Mutations in a minibinder against a bacterial lipoyl-binding domain-containing protein

The starting design was a helical minibinder of 93 residues, and modelling could not place it reliably on its target, a bacterial lipoyl-binding domain-containing protein. All structures and binding outcomes described here were computed rather than measured.

Target sequence: MTVEEIHYKRSRFSTRLLENRLYTAGHSWLEHEEDDLWRIGFTKFAVRMLGEIVELGYETSTGAKVETGQVIGWTEGFKAVTDIFSPLTGRFEGFNPAVEGQVTLLTSDPYGKGWLFKIRGRPGEDCLDVQGYVTLLDTTIDKMLGQRHE

Starting binder sequence: EGYFLRFLRELGDFMSEYLSQEARTEIVNAYKDLRKLYKKIAKEVRRERREAGLPEDEDDVQVEVDKDPEFQKLFAKFLKVVAKIVAKDLAAQ

Modelled complex:
């Protein structure tokens, strides 16, 4: 079965989005793999807001219990350091080993090879489907454009 | 603000708009040693300022790191590496 893509454009921002994934207000995506295992990564929007990513720090380890909203790591770019939050409650199953050797995969292939971590558990109730995330992007980008006029 | 942080901000914008992913990866990798040195010196500067009762805000710290001779030497080396990567990448386009 082929996974369908949506092509989103608003203002100067464009991205693909995948219909079979969940999304968060924090601009991460969740992809179901098997049983209750979920793969998580950053959306292109998050990558653009972070700039060039230079390092990740890990605040948790494989097997640890995590809760939705818990800080599980941090990411550093040229401009700032930001926290990485768990989008679900469950058990942490590890960070992407390919990214450990090349953090720029998060930037170059955020929806594919640049996935960030896996968690075995249940997505939080605030997760969005693709259309919900499109609505969030519309609102967020419109606010950013409105602020540029002040 | 210090020259170094301003340069990083401008470099990030330039890379995002003009450079291939390969070139961006090379620059990020070249930056790692300089980043480690920045953090080491910044930590020392914060400690010294705290002991002297001086402000430890990021702007004051970064200005002092910019003055460090070891940092200046490594930063100049980084600039040369970036220039080579940029020239190679733009020529290939």
């Amino acid at each position: 079965m082929t996974v369908e893509e949506i092509h989103y454009k608003r203002s100067r921002f464009s991205t693909r989005l995948l219909e079979n994934r969940l999304y968060t207000a924090g601009h991460s995506w969740l992809e179901h793999e098997e049983d209750d295992l979920w793969r998580i990564g950053f959306t292109k929007f998050a990558v653009r807001m972070l700039g060039e990513i230079v390092e990740l720090g890990y605040e948790t380890s494989t097997g640890a219990k995590v809760e939705t909203g818990q800080v599980i790591g941090w990411t550093e770019g040229f401009k700032a350091v930001t926290d990485i939050f768990s989008p679900l409650t469950g058990r942490f199953e590890g960070f992407n080993p390919a990214v450990e050797g090349q953090v720029t995969l998060l930037t170059s292939d955020p929806y594919g090879k640049g996935w960030l971590f896996k968690i075995r558990g249940r997505p939080g109730e605030d997760c969005l489907d693709v259309q919900g995330y499109v609505t969030l992007l519309d609102t967020t980008i419109d606010k950013m454009l409105g602020q540029r006029h002040e | 603000e210090g020259y170094f942080l301003r340069f990083l901000r401008e470099l990030g914008d330039f890379m995002s708009e003009y450079l291939s992913q390969e070139a961006r990866t090379e620059i990020v990798n070249a930056y790692k040693d300089l980043r480690k040195l920045y953090k080491k010196i910044a930590k020392e500067v914060r400690r010294e300022r705290r002991e002297a009762g001086l402000p430890e805000d990021e702007d004051d710290v970064q200005v002092e790191v910019d003055k460090d001779p070891e940092f200046q030497k490594l930063f100049a080396k980084f600039l040369k590496v970036v220039a080579k990567i940029v020239a190679k990448d733009l020529a290939a386009q």

Each step mutated the running best, initially the starting design, and compared the variant with it.

1. The first mutation, p.Ser16Glu, replaced a serine in binder helix 1 that had no assignable contacts. Following this mutation, predicted binding to the target was essentially unaltered. The variant also lacked a reliable placement, so contacts offered no explanation. The starting design remained the running best.

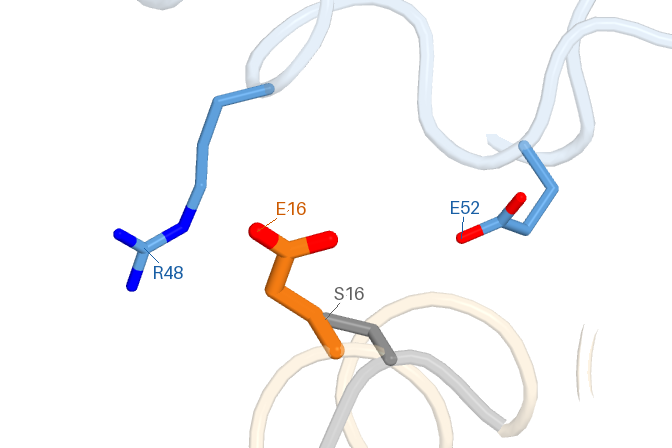
Binder p.Ser16Glu with target Arg48 and Glu52, showing the old side chain in gray, the new one in orange and target residues in blue. Only one of the repeated predictions is pictured each time, with dashes for its possible hydrogen bonds; the discussion ignores those that don't recur across predictions.

2. The mutation p.Gly12Ala added a methyl group in helix 1, at a glycine whose contacts were likewise undefined. The likely effect was stronger predicted binding, and Ala12 was carried forward. The binder now took a definite position, with Ala12 against target Phe78 and Lys79. Alanine probably steadied the helix while supplying a small nonpolar surface for packing.

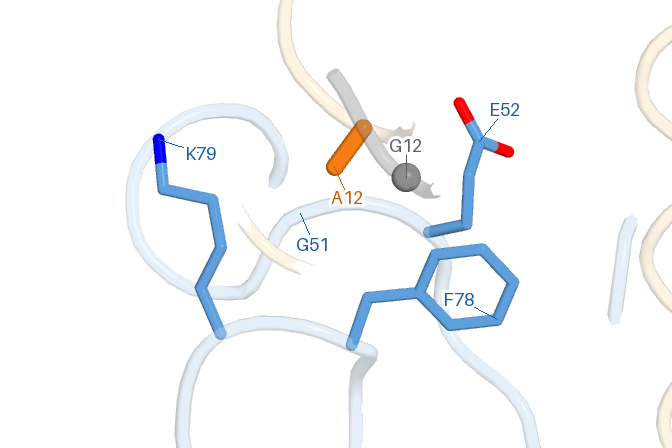
Binder p.Gly12Ala with target Gly51, Glu52, Phe78 and Lys79.

3. In helix 1, p.Glu17Trp replaced a glutamate that formed a salt bridge with target Arg12. Taken alone, the variant was predicted to bind less tightly than the running best, and Glu17 stayed. The complex could no longer be modelled with confidence, perhaps because a bulky, neutral indole could not replace the charge pair.

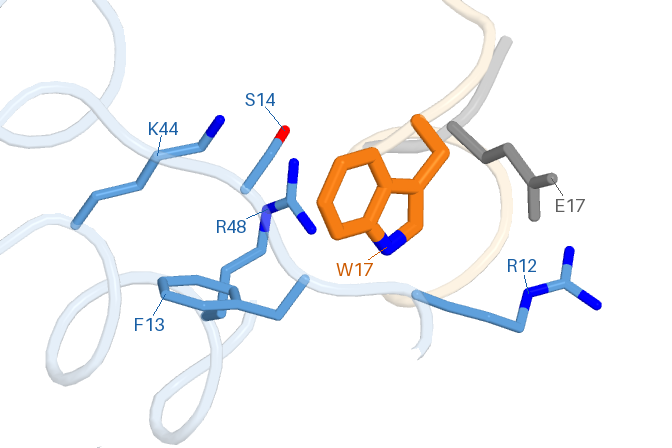
Binder p.Glu17Trp, overlaid on the earlier design's pose, with target Arg12, Phe13, Ser14, Lys44 and Arg48.

4. This step combined p.Arg9Gln and p.Arg35Tyr. Binder Arg9, in helix 1, lay against target Lys79, while Arg35, in helix 2, touched target Val54 and Glu55 and formed salt bridges with Glu55 and Glu76. Following both mutations, the binder was predicted to bind about as strongly as before, and neither was kept. Gln9 still met Lys79, and Tyr35 contacted all three of Arg35's partners, hydrogen bonding to Glu76. Binder Lys32 also reached target Val54. The new contacts may have offset the lost salt bridges, though neither mutation was tested alone.

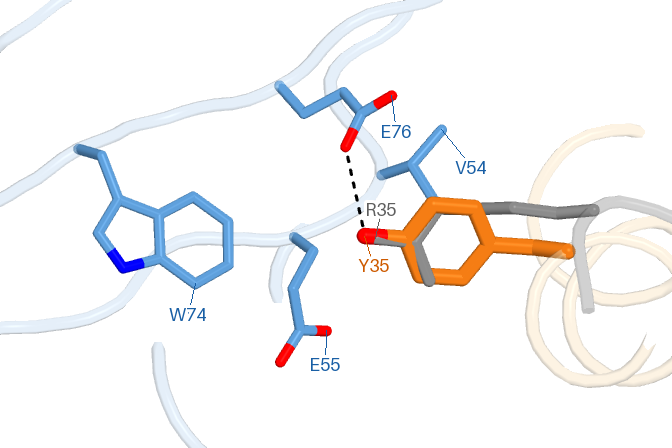
Binder p.Arg35Tyr with target Val54, Glu55, Trp74 and Glu76.

5. Next, p.Arg35His replaced the same arginine, the partner of target Val54, Glu55 and Glu76. The computed verdict was a probable improvement, and His35 joined the running best. It rested against both glutamates and hydrogen bonded to Glu76, while binder Lys39 gained a salt bridge with Glu55. Tyrosine had also bonded to Glu76, so the advantage may have come from a compact polar ring that left room for the lysine.

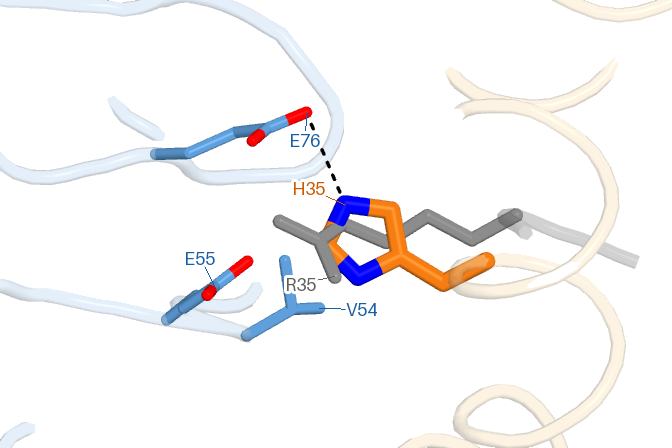
Binder p.Arg35His with target Val54, Glu55 and Glu76.

6. In helix 2, p.Gln21Arg replaced a glutamine that leaned on target Ser108. The change hurt predicted binding and was discarded. Arg21 touched the same serine, so the contacts did not explain why the longer, charged side chain fared worse.

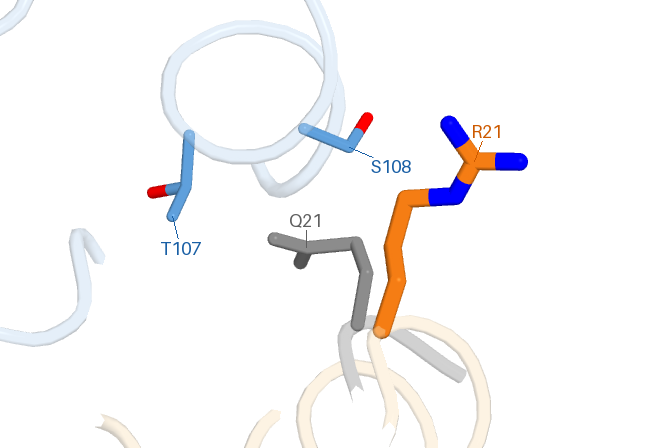
Binder p.Gln21Arg with target Thr107 and Ser108.

7. The mutation p.Arg24Gln replaced a helix 2 arginine that lay along target Glu52 and formed a salt bridge with it. Following this mutation, modelled binding was reduced, and Arg24 was retained. Gln24 only grazed target Glu52 and Thr107. Binder Ala12 gained a contact with target Gly51, but this apparently could not make up for losing arginine's reach and charge.

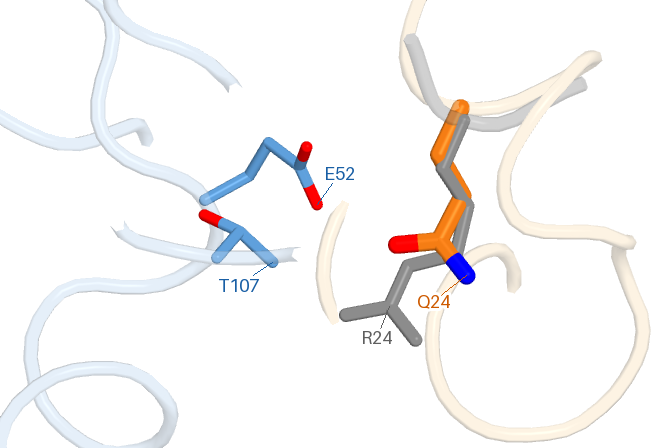
Binder p.Arg24Gln with target Glu52 and Thr107.

8. This step paired p.Arg9Pro in helix 1 with p.Tyr31Ala in helix 2. Arg9 had touched target Lys79, and Tyr31 had covered target Val54 and Phe78. The likely effect was much weaker predicted binding, and both mutations were dropped. Pro9 merely brushed target Phe78 and Lys79, and Ala31 kept only the Phe78 contact. Binder Val28 lost target Val54, while binder His35 gained Val54 and lost its packing against Glu55. Proline can distort a helix, and alanine buries far less surface than tyrosine, so either or both could have been responsible.

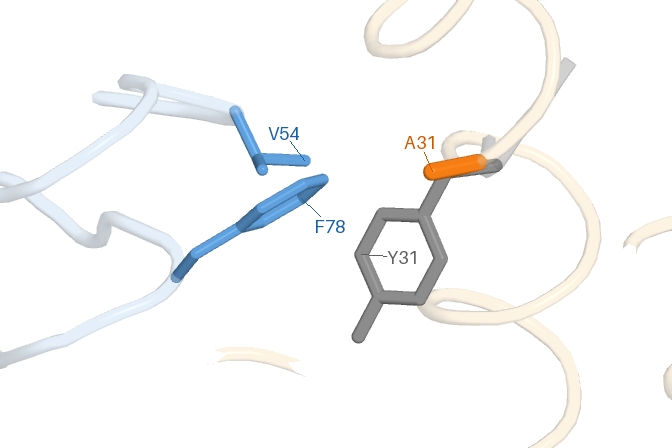
Binder p.Tyr31Ala with target Val54 and Phe78.

9. In helix 1, p.Met15His replaced a methionine nestled against target Glu52 and Phe78. Taken alone, the variant was expected to bind far less tightly than the running best, so Met15 stayed. No dependable placement remained. A rigid, polar imidazole was probably a poor substitute for a flexible, nonpolar chain beside the target's aromatic ring.

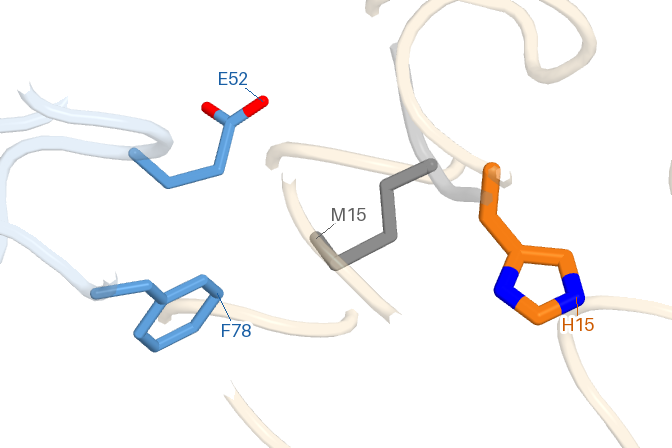
Binder p.Met15His with target Glu52 and Phe78.

10. The mutation p.Ser16Glu was tried again, now in a binder carrying Ala12 and His35, where Ser16 lightly touched target Arg48 and Glu52. Following this mutation, the binder was predicted to bind more strongly, and Glu16 was kept. The longer, acidic side chain lay against Arg48 and formed a salt bridge with it. The contrast with step 1 suggested that this charge pair helped only once the binder had a settled position.

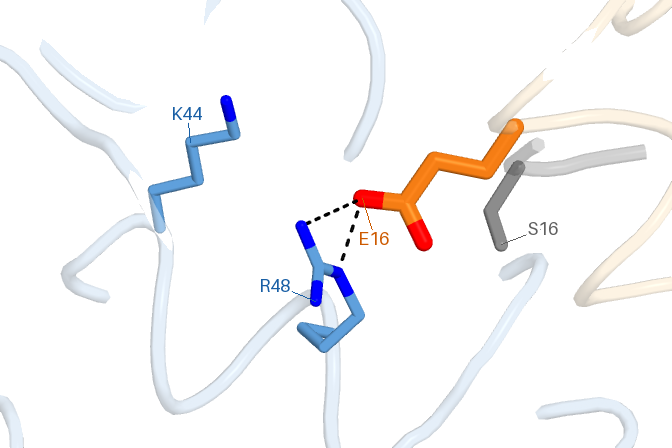
Binder p.Ser16Glu with target Lys44 and Arg48.

11. In helix 2, p.Val28Glu replaced a valine seated among target Glu52, Val54 and Thr104. The computed verdict was a probable impairment, and a large one, so Val28 was retained. Glu28 still touched Glu52 and Thr104 but lost Val54, and binder Arg24 lost its packing against Glu52. The two glutamates lay close together, so charge repulsion probably added to the cost of a longer side chain.

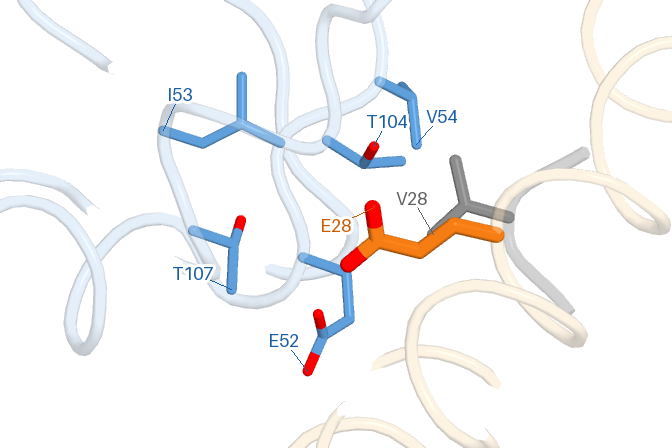
Binder p.Val28Glu with target Glu52, Ile53, Val54, Thr104 and Thr107.

12. This step made two mutations in helix 2, p.Val28Leu and p.His35Phe. Val28 had contacted target Glu52, Val54 and Thr104, while His35 had touched target Glu55 and hydrogen bonded to Glu76. The double change severely hurt predicted binding and was discarded. The binder's placement became uncertain. Leucine may have crowded the valine's site, and phenylalanine could not supply histidine's hydrogen bond, but their effects could not be separated.

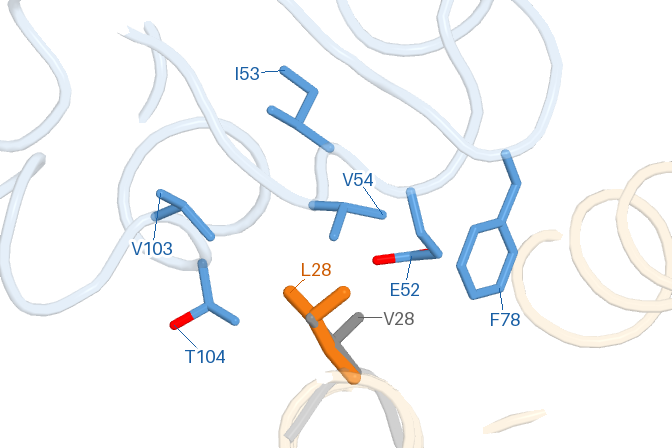
Binder p.Val28Leu with target Glu52, Ile53, Val54, Phe78, Val103 and Thr104.

13. In helix 1, p.Leu5Lys replaced a leucine that made no consistent contact with the target. Following this mutation, predicted binding was enhanced, and Lys5 was carried forward. It formed a salt bridge with target Glu76. Lysine's length and positive charge probably let a previously idle position reach the acidic patch.

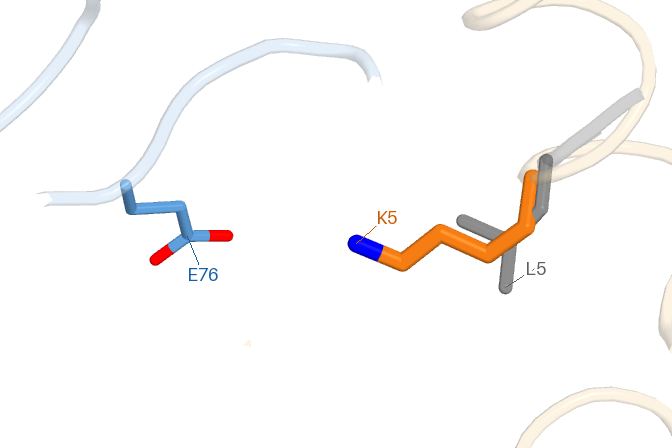
Binder p.Leu5Lys with target Glu76.

14. The mutation p.Val28Phe put an aromatic ring in place of the helix 2 valine beside target Glu52, Val54 and Thr104. The likely effect was far weaker modelled binding, and Val28 stayed. Phe28 touched target Val54, Val103 and Thr104 but no longer Glu52, and binder Thr25 lost its contact with Thr104. Every variant with a larger residue here had fared badly, suggesting a site with little spare room.

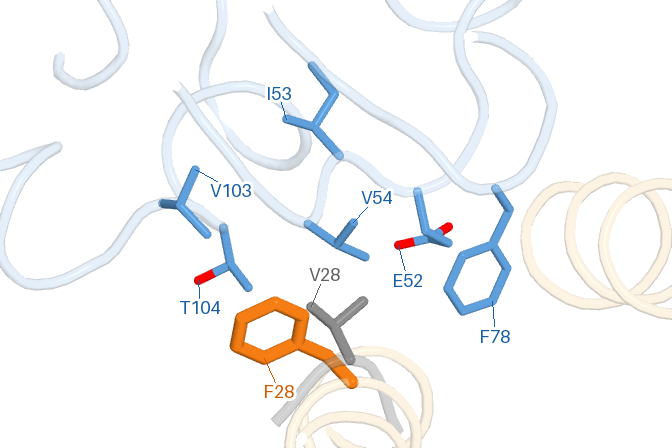
Binder p.Val28Phe with target Glu52, Ile53, Val54, Phe78, Val103 and Thr104.

15. This step combined p.Lys32Leu in helix 2 with p.Phe78Trp in helix 4. Neither Lys32 nor the binder's own Phe78 had a persistent target contact. Taken together, the mutations were predicted to give tighter binding than the running best, and both were kept. Leu32 skimmed target Val54, and binder Trp78 settled against target Phe78. Binder His35 gained packing against target Glu55, whereas binder Leu11 lost target Phe78 and binder Val28 lost target Val54. The larger indole may have covered the target's ring better, but neither mutation could be credited alone.

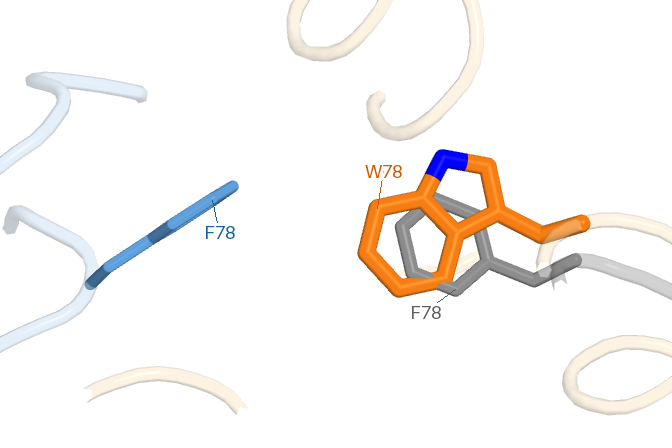
Binder p.Phe78Trp with target Phe78.

The best design overall was that of step 15, carrying p.Leu5Lys, p.Gly12Ala, p.Ser16Glu, p.Lys32Leu, p.Arg35His and p.Phe78Trp. It ranked far above the starting design in predicted binding, and its interface was modelled with confidence.

Final binder sequence: EGYFKRFLRELADFMEEYLSQEARTEIVNAYLDLHKLYKKIAKEVRRERREAGLPEDEDDVQVEVDKDPEFQKLFAKWLKVVAKIVAKDLAAQ

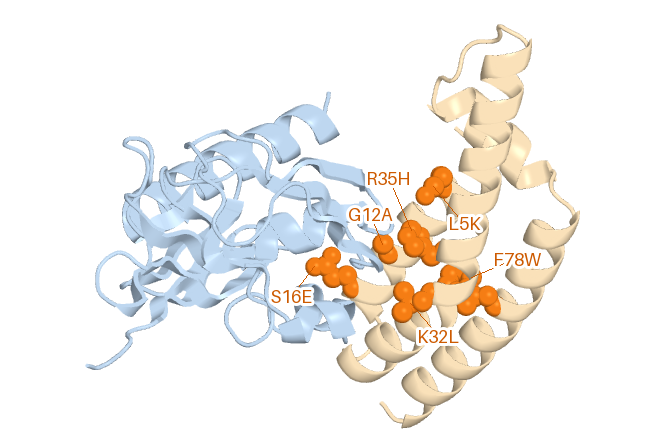
The whole final complex, with the target in pale blue, the binder in pale orange and side chains that differ from the start as orange spheres.

Against this target, the predictions favored a nonpolar center bordered by complementary charges, presented mainly by binder helices 1 and 2. Target Phe78 was covered by binder Leu8, Ala12, Met15, Tyr31 and Trp78, with Tyr31 also reaching target Val54. Single mutations supported alanine at binder position 12, a flexible nonpolar chain at 15 and compact valine at 28. Support for aromatic rings at 31 and 78, and for leucine at 32, came only from paired mutations.

Around that center, the predictions favored acidic residues at binder positions 16 and 17, facing target Arg48 and Arg12, and basic residues at 5 and 24, facing target Glu76 and Glu52. Histidine suited position 35, where it ended up hydrogen bonded to target Glu55, and glutamine was preferred to arginine at 21. Binder Asp13 paired with target Lys79, and binder Lys39 with target Glu55 and Glu76, although neither position was varied.

The predictions disfavored extra bulk or negative charge at binder position 28, a polar ring at 15, and loss of the salt bridges at 17 and 24. Proline at 9 and phenylalanine at 35 also warranted caution, though each was seen only alongside another mutation.